A tryptophan lay on a helix of the target, with a leucine beside it and lysines and an arginine close by, forming a hydrophobic patch edged with positive charge. The target was a lysozyme inhibitor LprI N-terminal domain-containing protein from Pseudoalteromonas, and the binder was an antibody Fv.

Target sequence: MTCKHTSTLAKQAVQTLNDAKAQHQHALCKDARNNAYQREADGLAFKYLATCAQYGEHHALSLQAKESWLGARKAVQSRYPKPDY

Starting design: VH: QVQLVQSGAEVKKPGASVKVSCRASGYDFDDDYASWVRQAPGQGLEWMGWIDFDIGFTDYSQKLQGRVTMTTDTSTNTVYMELRTLQSDDTAVYYCARLDYYFAPYPPYDDEDVWGQGTTVTVSS VL: DVVMTQSPLSLPVTLGQPASISCRSSQSLLRNDLFNSLNWFQQGPGQSPRRLIYKGSNRDSGVPDRFSGSGSGTDFTLKISRVEAEDVGVYYCMQSRVFVYTFGGGTKVEIK

In silico complex, binder last:
């Protein structure tokens, strides 16, 4: 009884630790991406909004600014891939 | 296991609205994109639009612009798609998906695509 | 919108034989980084779609190597080197170069 019960608790403890590791790895990825968005993409979002206000959202300059902004976000995501679940 | 779980089938009359939910299980949307694709009976796939879960930015198919709204709920890890002023040709299976090809100069990071099971919406008089 | 044209619409094939599906776009999908914004999806009977190929020729994780994508610009091909029973279904190409993204009309692969 005691050995079987202890083995079950040990298995649960290992699973809990693996879950915590996975959550930590995903949190690190999220932090790295958010920091990179601030440096590399968020300024482009303001530029896009400015071109929309000045030229309208369908103007060629506005479409170019949109692609630059969203491309920068995508580049950040590619640089910091989410770990496996 | 990573899953997208959609709300159940709906039957609607012309002129009504439908709101389909799509909840992620086994991962968080976070800053991923969620896409919606529909398929009329016996027909091919039709792209509807996408939403950035983080900042809420959306792009919709021009065909559906003005009738579709996509929203998120970060507390439940859920994306919603609402289609208004339903017509009989809106009868379809509606899929939500994690598809990250919107500015495809870059590969998706090693993630496989994830699709919901589909939600059948039937619009009949 | 970018029009995606697939051929054939129906492709009956004998088990173990090769299959080839063509997809053409109304405008170039080639990017400045020399990749193509062309994707291939498979949809089995009663199932949700699944991506097979991205960037014109890159196999997705877990996709068997009997599937290959080729082509550039406006003309693309999906090949199955030896068709297996599980390959039955409808195959779609999809362009992701220009929003709104558009699918081809589909090619139904079936065992004869």
């Amino acid at each position: 009884m005691t050995c079987k019960h202890t083995s079950t608790l040990a298995k649960q403890a290992v699973q809990t630790l693996n879950d915590a590791k996975a959550q930590h790895q995903h949190a690190l990825c999220k932090d790295a991406r958010n920091n990179a968005y601030q440096r590399e993409a968020d300024g482009l979002a303001f530029k896009y909004l400015a071109t929309c206000a000045q030229y309208g959202e369908h103007h060629a300059l506005s479409l170019q600014a949109k692609e630059s902004w969203l491309g920068a976000r995508k580049a950040v995501q590619s640089r910091y891939p989410k770990p496996d679940y | 296991q990573v899953q997208l779980v959609q709300s159940g089938a709906e039957v609607k009359k012309p002129g009504a609205s439908v709101k389909v939910s799509c909840r992620a299980s086994g991962y968080d949307f976070d800053d991923d994109y969620a896409s919606w694709v529909r398929q009329a009976p016996g027909q091919g796939l039709e792209w509807m639009g996408w939403i950035d879960f983080d900042i809420g930015f959306t792009d919709y198919s021009q065909k559906l612009q003005g009738r579709v709204t996509m929203t998120t709920d970060t507390s439940t890890n859920t994306v919603y798609m609402e289609l208004r002023t339903l017509q009989s040709d809106d009868t379809a299976v509606y899929y939500c998906a994690r598809l990250d090809y919107y500015f495809a100069p870059y590969p998706p990071y090693d993630d496989e695509d994830v699709w919901g099971q589909g939600t059948t919406v039937t619009v009949s008089s | 919108d970018v029009v995606m044209t697939q051929s054939p619409l129906s492709l009956p094939v004998t088990l173990g034989q090769p299959a080839s599906i063509s997809c053409r776009s109304s405008q170039s999908l080639l990017r400045n980084d020399l990749f193509n914004s062309l994707n291939w999806f498979q949809q089995g009977p009663g199932q949700s779609p699944r991506r097979l190929i991205y960037k014109g020729s890159n196999r997705d994780s877990g996709v068997p190597d009997r599937f290959s994508g080729s082509g550039s610009g406006t003309d693309f091909t999906l090949k199955i080197s030896r068709v297996e029973a599980e390959d039955v279904g409808v195959y779609y190409c999809m362009q992701s170069r220009v929003f709104v993204y558009t699918f081809g009309g589909g090619t139904k692969v079936e065992i004869k």

All structures were computed, and each change in binding came from a prediction model's assessment of the interface, not from measurement. Numbering ran sequentially along each chain; binder residues are marked heavy or light, and unmarked residues are the target's. Each mutant was made from and compared with the reference, the best design up to that point.

In the starting design, heavy I55 and heavy F57 rested on that tryptophan, W69. Heavy-chain aspartates paired with R33, K66, R73, K74 and K82, while aromatic rings of CDR-H3 lay along the target from E67 to S78.

Predicted binding was weaker with heavy F103P and heavy Y106N. The phenylalanine had lain against E67 and the tyrosine against A75 and S78. The mutant could not be placed reliably, so the loss of aromatic surface was only a plausible cause.

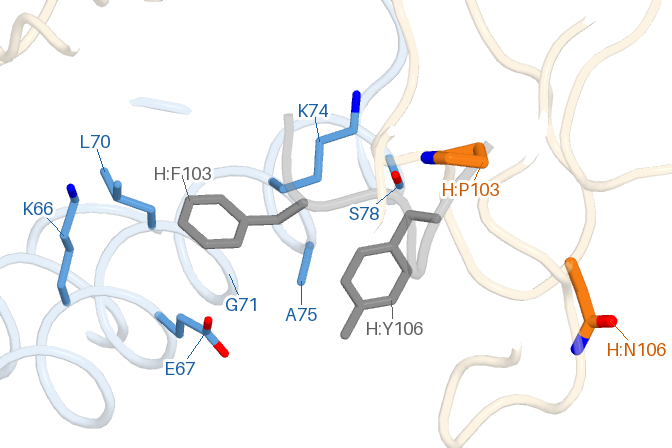
Heavy Y106N and heavy F103P laid onto the reference pose near E67, A75 and S78, with old side chains gray, new ones orange and target residues blue. Each close-up shows one of several predicted models, with close polar atoms joined by dashes; the discussion ignores those that don't recur across predictions.

Heavy F57I, heavy F103P and light V98N left predicted binding about the same, and the reference was retained. In a shifted pose, the isoleucine kept W69 and exchanged K66 for L49, and the proline met K74. The asparagine reached L63 and made a backbone hydrogen bond with K66. These gains may have offset losses, including the salt bridge from heavy D32 to K82.

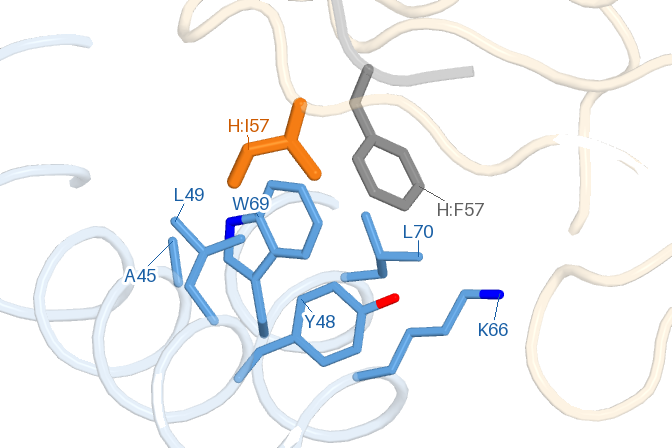
Heavy F57I beside Y48, L49, K66 and W69.

The combination of heavy D31N, heavy D54G and heavy I55V was predicted to impair binding severely. Heavy D31 had formed a salt bridge with R33 and a hydrogen bond with Y37, heavy D54 had paired with R73, and heavy I55 had covered W69 and R73. No dependable pose emerged, but removing two carboxylates that faced arginines probably contributed.

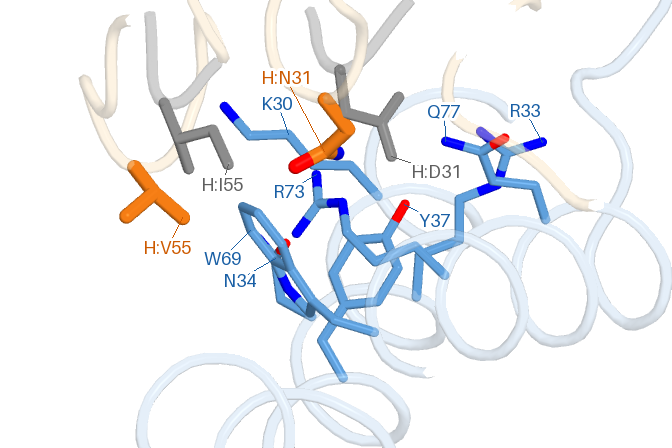
Heavy D31N and heavy I55V with R33, Y37, W69 and R73.

With heavy F57L and heavy Y109K, the modelled interaction got weaker. The replaced rings had contacted K66 and W69, and Q77, respectively, and the new contacts were uncertain. A lysine may have been poorly suited to so basic a surface.

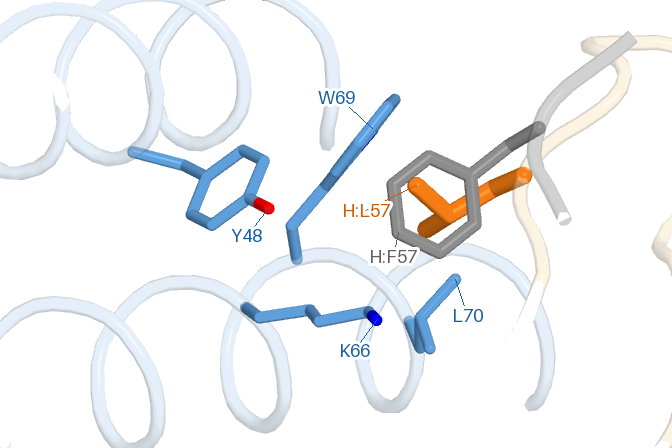
Heavy F57L near Y48, K66, W69 and L70.

Heavy D52M and heavy Y101F made predicted binding much stronger, and this mutant became the reference. The aspartate had formed a salt bridge with R73, whereas the methionine packed against both W69 and R73. A flexible, nonpolar side chain can cover an indole ring and an arginine's aliphatic stem, and heavy D54 remained to pair with the charge. Heavy F101 only grazed K74, where the tyrosine had made no lasting contact, and heavy D31 gained a salt bridge to K82. The methionine seemed the likelier cause, although neither substitution was tested alone.

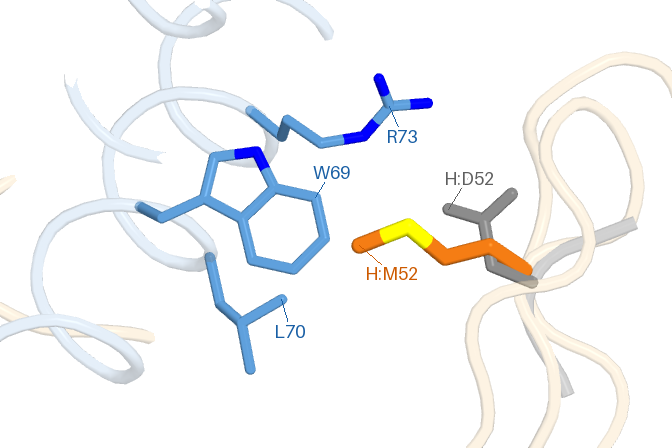
Heavy D52M beside W69, L70 and R73.

The mutant carrying heavy D32Q, heavy F103D and heavy A104L had weaker predicted binding. Glutamine gave up the salt bridge to K82, and aspartate did not replace the ring's packing on L70 and K74. Backbone hydrogen bonds from CDR-H1 to K82 also disappeared. The leucine's contact with K74 and a new salt bridge from heavy D30 to K30 apparently did not compensate.

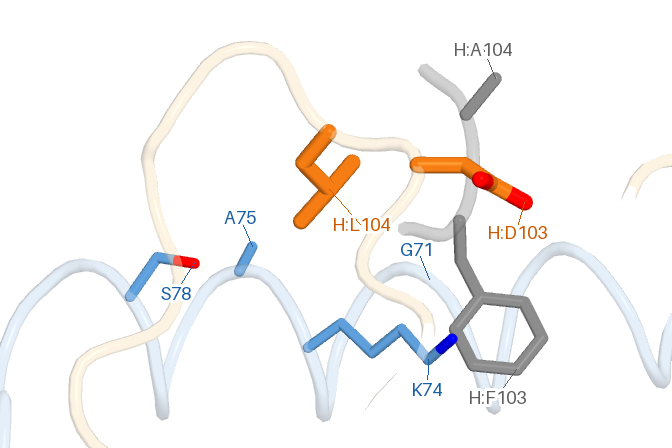
Heavy A104L and heavy F103D near G71, K74, A75 and S78, with the old binder laid onto the new pose.

Together, heavy G26Y, heavy D30W and heavy M52D were predicted to impair binding. The tyrosine, like the glycine, hardly reached Y85. The tryptophan traded a salt bridge with K82 for broad contact with H26, C29, K30, R33 and K82. The restored aspartate paired with R73 but left W69, while heavy D54 lost its own bridge to R73, suggesting that the acids competed for one partner.

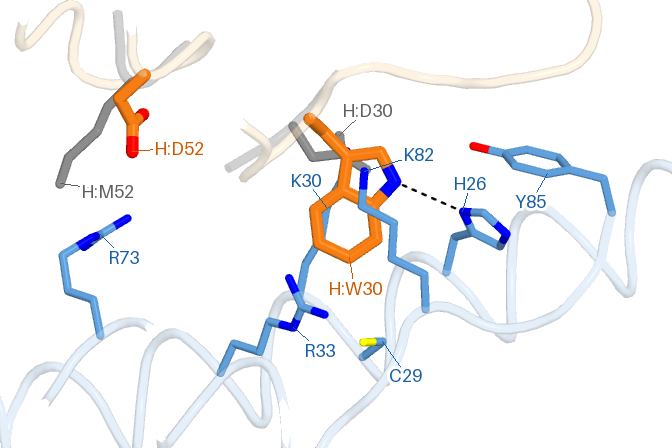
Heavy D30W and heavy M52D with H26, K30, R33, R73 and K82.

Predicted binding was essentially unchanged by heavy Y106I and heavy P108N, which were not carried forward. The isoleucine contacted P81 in place of the tyrosine's G71 and A75, and heavy position 108 stayed clear of the target. A ring at heavy position 106 thus appeared dispensable in this setting.

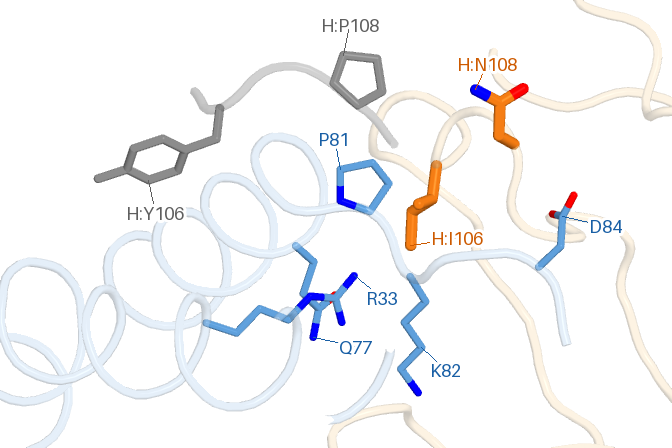
Heavy Y106I and heavy P108N near Q77, P81 and K82, with the old binder laid onto the new pose.

Heavy M52D, heavy P108Y and heavy Y109D made the modelled interaction far weaker. Packing on W69 and R73 again gave way to a salt bridge, and heavy D109 kept none of the tyrosine's contacts with Q77, S78 and P81. Heavy Y108 newly reached K74, but losing packing in two places presumably mattered more.

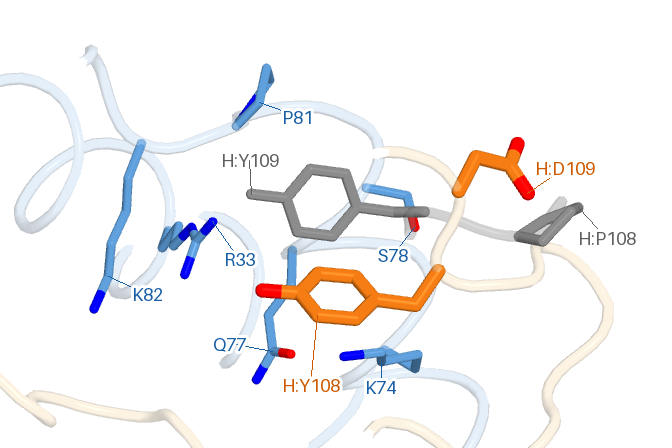
Heavy Y109D and heavy P108Y with K74, Q77, S78 and P81.

When heavy D59W, heavy D100Y and heavy Y109Q were introduced, predicted binding was much weaker. The aspartates had paired with K66 and K74, and the tyrosine had covered Q77, S78 and P81. The mutant's placement was uncertain, but neutral rings could not have preserved either salt bridge, which may explain part of the loss.

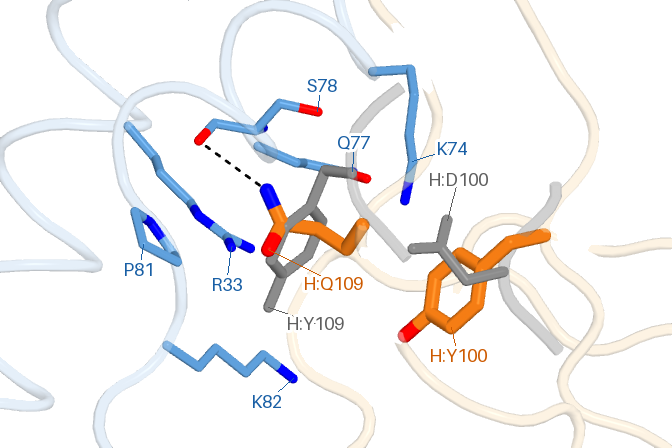
Heavy Y109Q and heavy D100Y near K74, Q77, S78 and P81.

Heavy Y27W, heavy D31W and heavy F57K were predicted to impair binding greatly. In the reference, heavy Y27 had rested on Y85, heavy D31 had engaged R33, Y37 and K82, and heavy F57 had covered Y48, K66 and W69. Without a trustworthy pose, it could only be inferred that bulk in a polar site, or charge on an aromatic patch, was unfavorable.

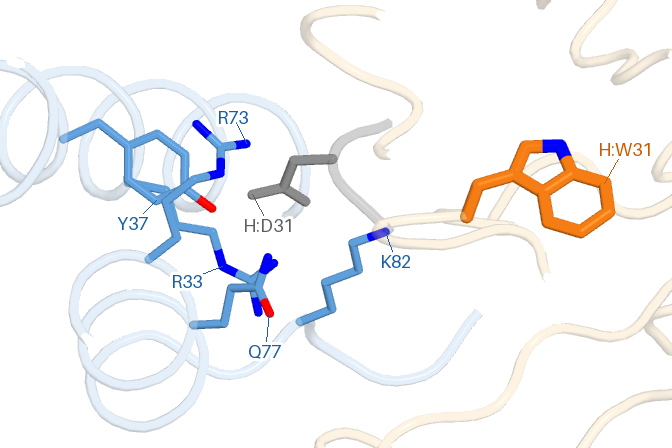
Heavy D31W laid onto the reference pose among R33, Y37, R73, Q77 and K82.

At the same positions, heavy Y27R, heavy D31G and heavy F57S also gave far weaker predicted binding. The same contacts were at stake, and the pose was again unresolved. Since glycine adds no bulk, loss of the carboxylate or of aromatic packing explained the two mutants better than crowding alone.

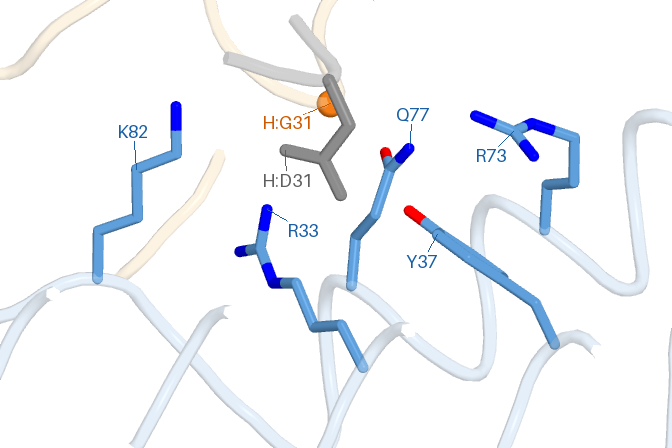
Heavy D31G among R33, Y37, R73, Q77 and K82.

Heavy Y33F, heavy E112M and light V98N were predicted to improve binding, and the mutant became the reference. The tyrosine had brushed L70, R73 and Q77, and the phenylalanine brushed only L70; the other two positions made no persistent contact before or after. Heavy W50 moved from L70 to K66 and heavy D28 settled against Y85, while heavy D31 lost its bridge to K82 and heavy D59 approached the like-charged E57. These mixed changes did not clearly explain the gain.

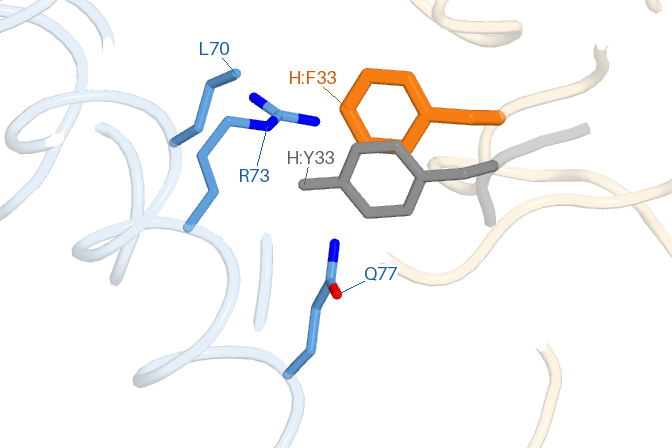
Heavy Y33F near L70, R73 and Q77.

The modelled interaction got much weaker with heavy F29M, heavy Y106W and heavy P107M. The tyrosine had packed against K74, A75 and S78, but the tryptophan found no stable partner and the pose shifted. Heavy M29 made a backbone hydrogen bond to K82, and heavy M107 skimmed S78. A larger ring and the loss of a rigid proline may have reshaped CDR-H3.

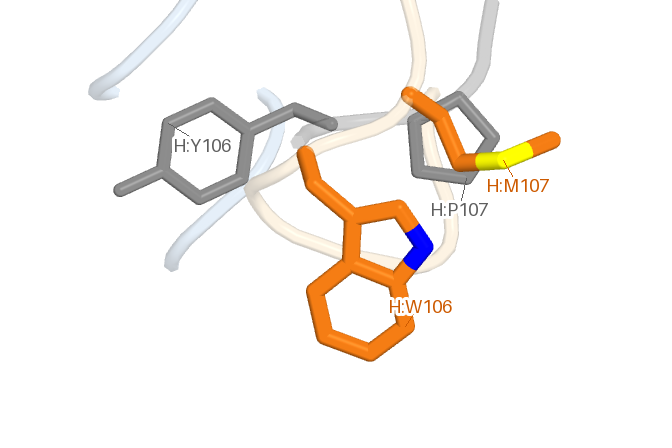
Heavy Y106W and heavy P107M, with the old binder laid onto the new pose and no target residue near enough to draw.

For heavy F103P with heavy A104I, predicted binding was far weaker. The phenylalanine had spanned E67, L70, G71 and K74, whereas neither new residue held a contact. The pose moved, and heavy D100 lost its salt bridge to K74. The same proline had been tolerated in one earlier mutant, so its cost probably depended on the pose and the accompanying substitutions.

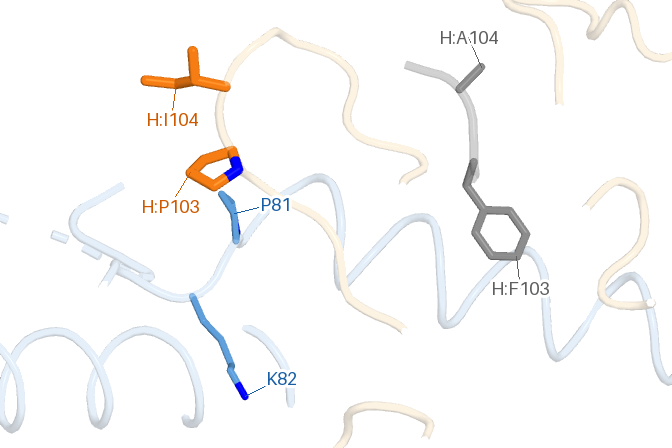
Heavy F103P and heavy A104I near P81 and K82, with the old binder laid onto the new pose.

The best design overall carried heavy Y33F, heavy D52M, heavy Y101F, heavy E112M and light V98N. Its predicted binding was much stronger than that of the starting design, and its interface was modelled with moderate confidence.

Final design: VH: QVQLVQSGAEVKKPGASVKVSCRASGYDFDDDFASWVRQAPGQGLEWMGWIMFDIGFTDYSQKLQGRVTMTTDTSTNTVYMELRTLQSDDTAVYYCARLDFYFAPYPPYDDMDVWGQGTTVTVSS VL: DVVMTQSPLSLPVTLGQPASISCRSSQSLLRNDLFNSLNWFQQGPGQSPRRLIYKGSNRDSGVPDRFSGSGSGTDFTLKISRVEAEDVGVYYCMQSRNFVYTFGGGTKVEIK

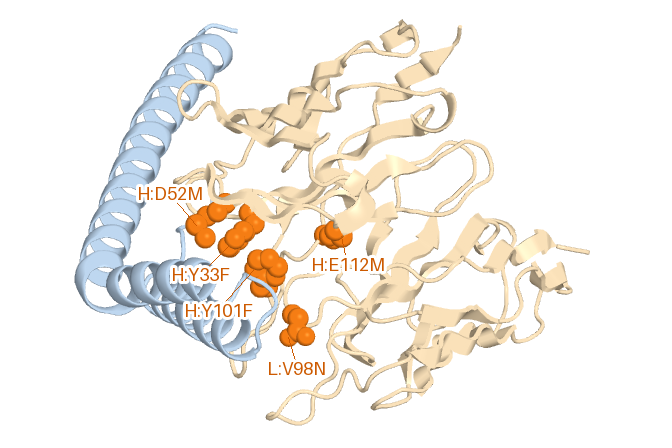
The final complex, with the target pale blue, the binder pale orange and side chains that differ from the start as orange spheres.

The predictions favored nonpolar side chains over the hydrophobic patch and acids facing the surrounding basic residues. Heavy M52, heavy I55 and heavy F57 covered W69, and heavy F101, heavy F103 and light F99 covered L70, with heavy Y27 on Y85 and heavy Y106 on K74, A75 and S78. Around them, heavy D31 engaged R33 and Y37, heavy D30 and heavy D32 paired with K82, heavy D54 with R73, heavy D59 with K66 and heavy D100 with K74. Light R31 supplied the opposite charge for E67.

Because substitutions always came in groups, the preferences at single positions remained inferences. The predictions favored methionine over aspartate at heavy position 52, where R73 already had an acidic partner, but aspartate at heavy position 31, where every replacement accompanied a large predicted loss. They disfavored mutants that removed the other paired acids, put polar residues at heavy position 57 or replaced heavy Y109, although that tyrosine was not among the final contacts. Exchanging the rings at heavy positions 103 and 106 was tolerated only when the replacement found a contact of its own.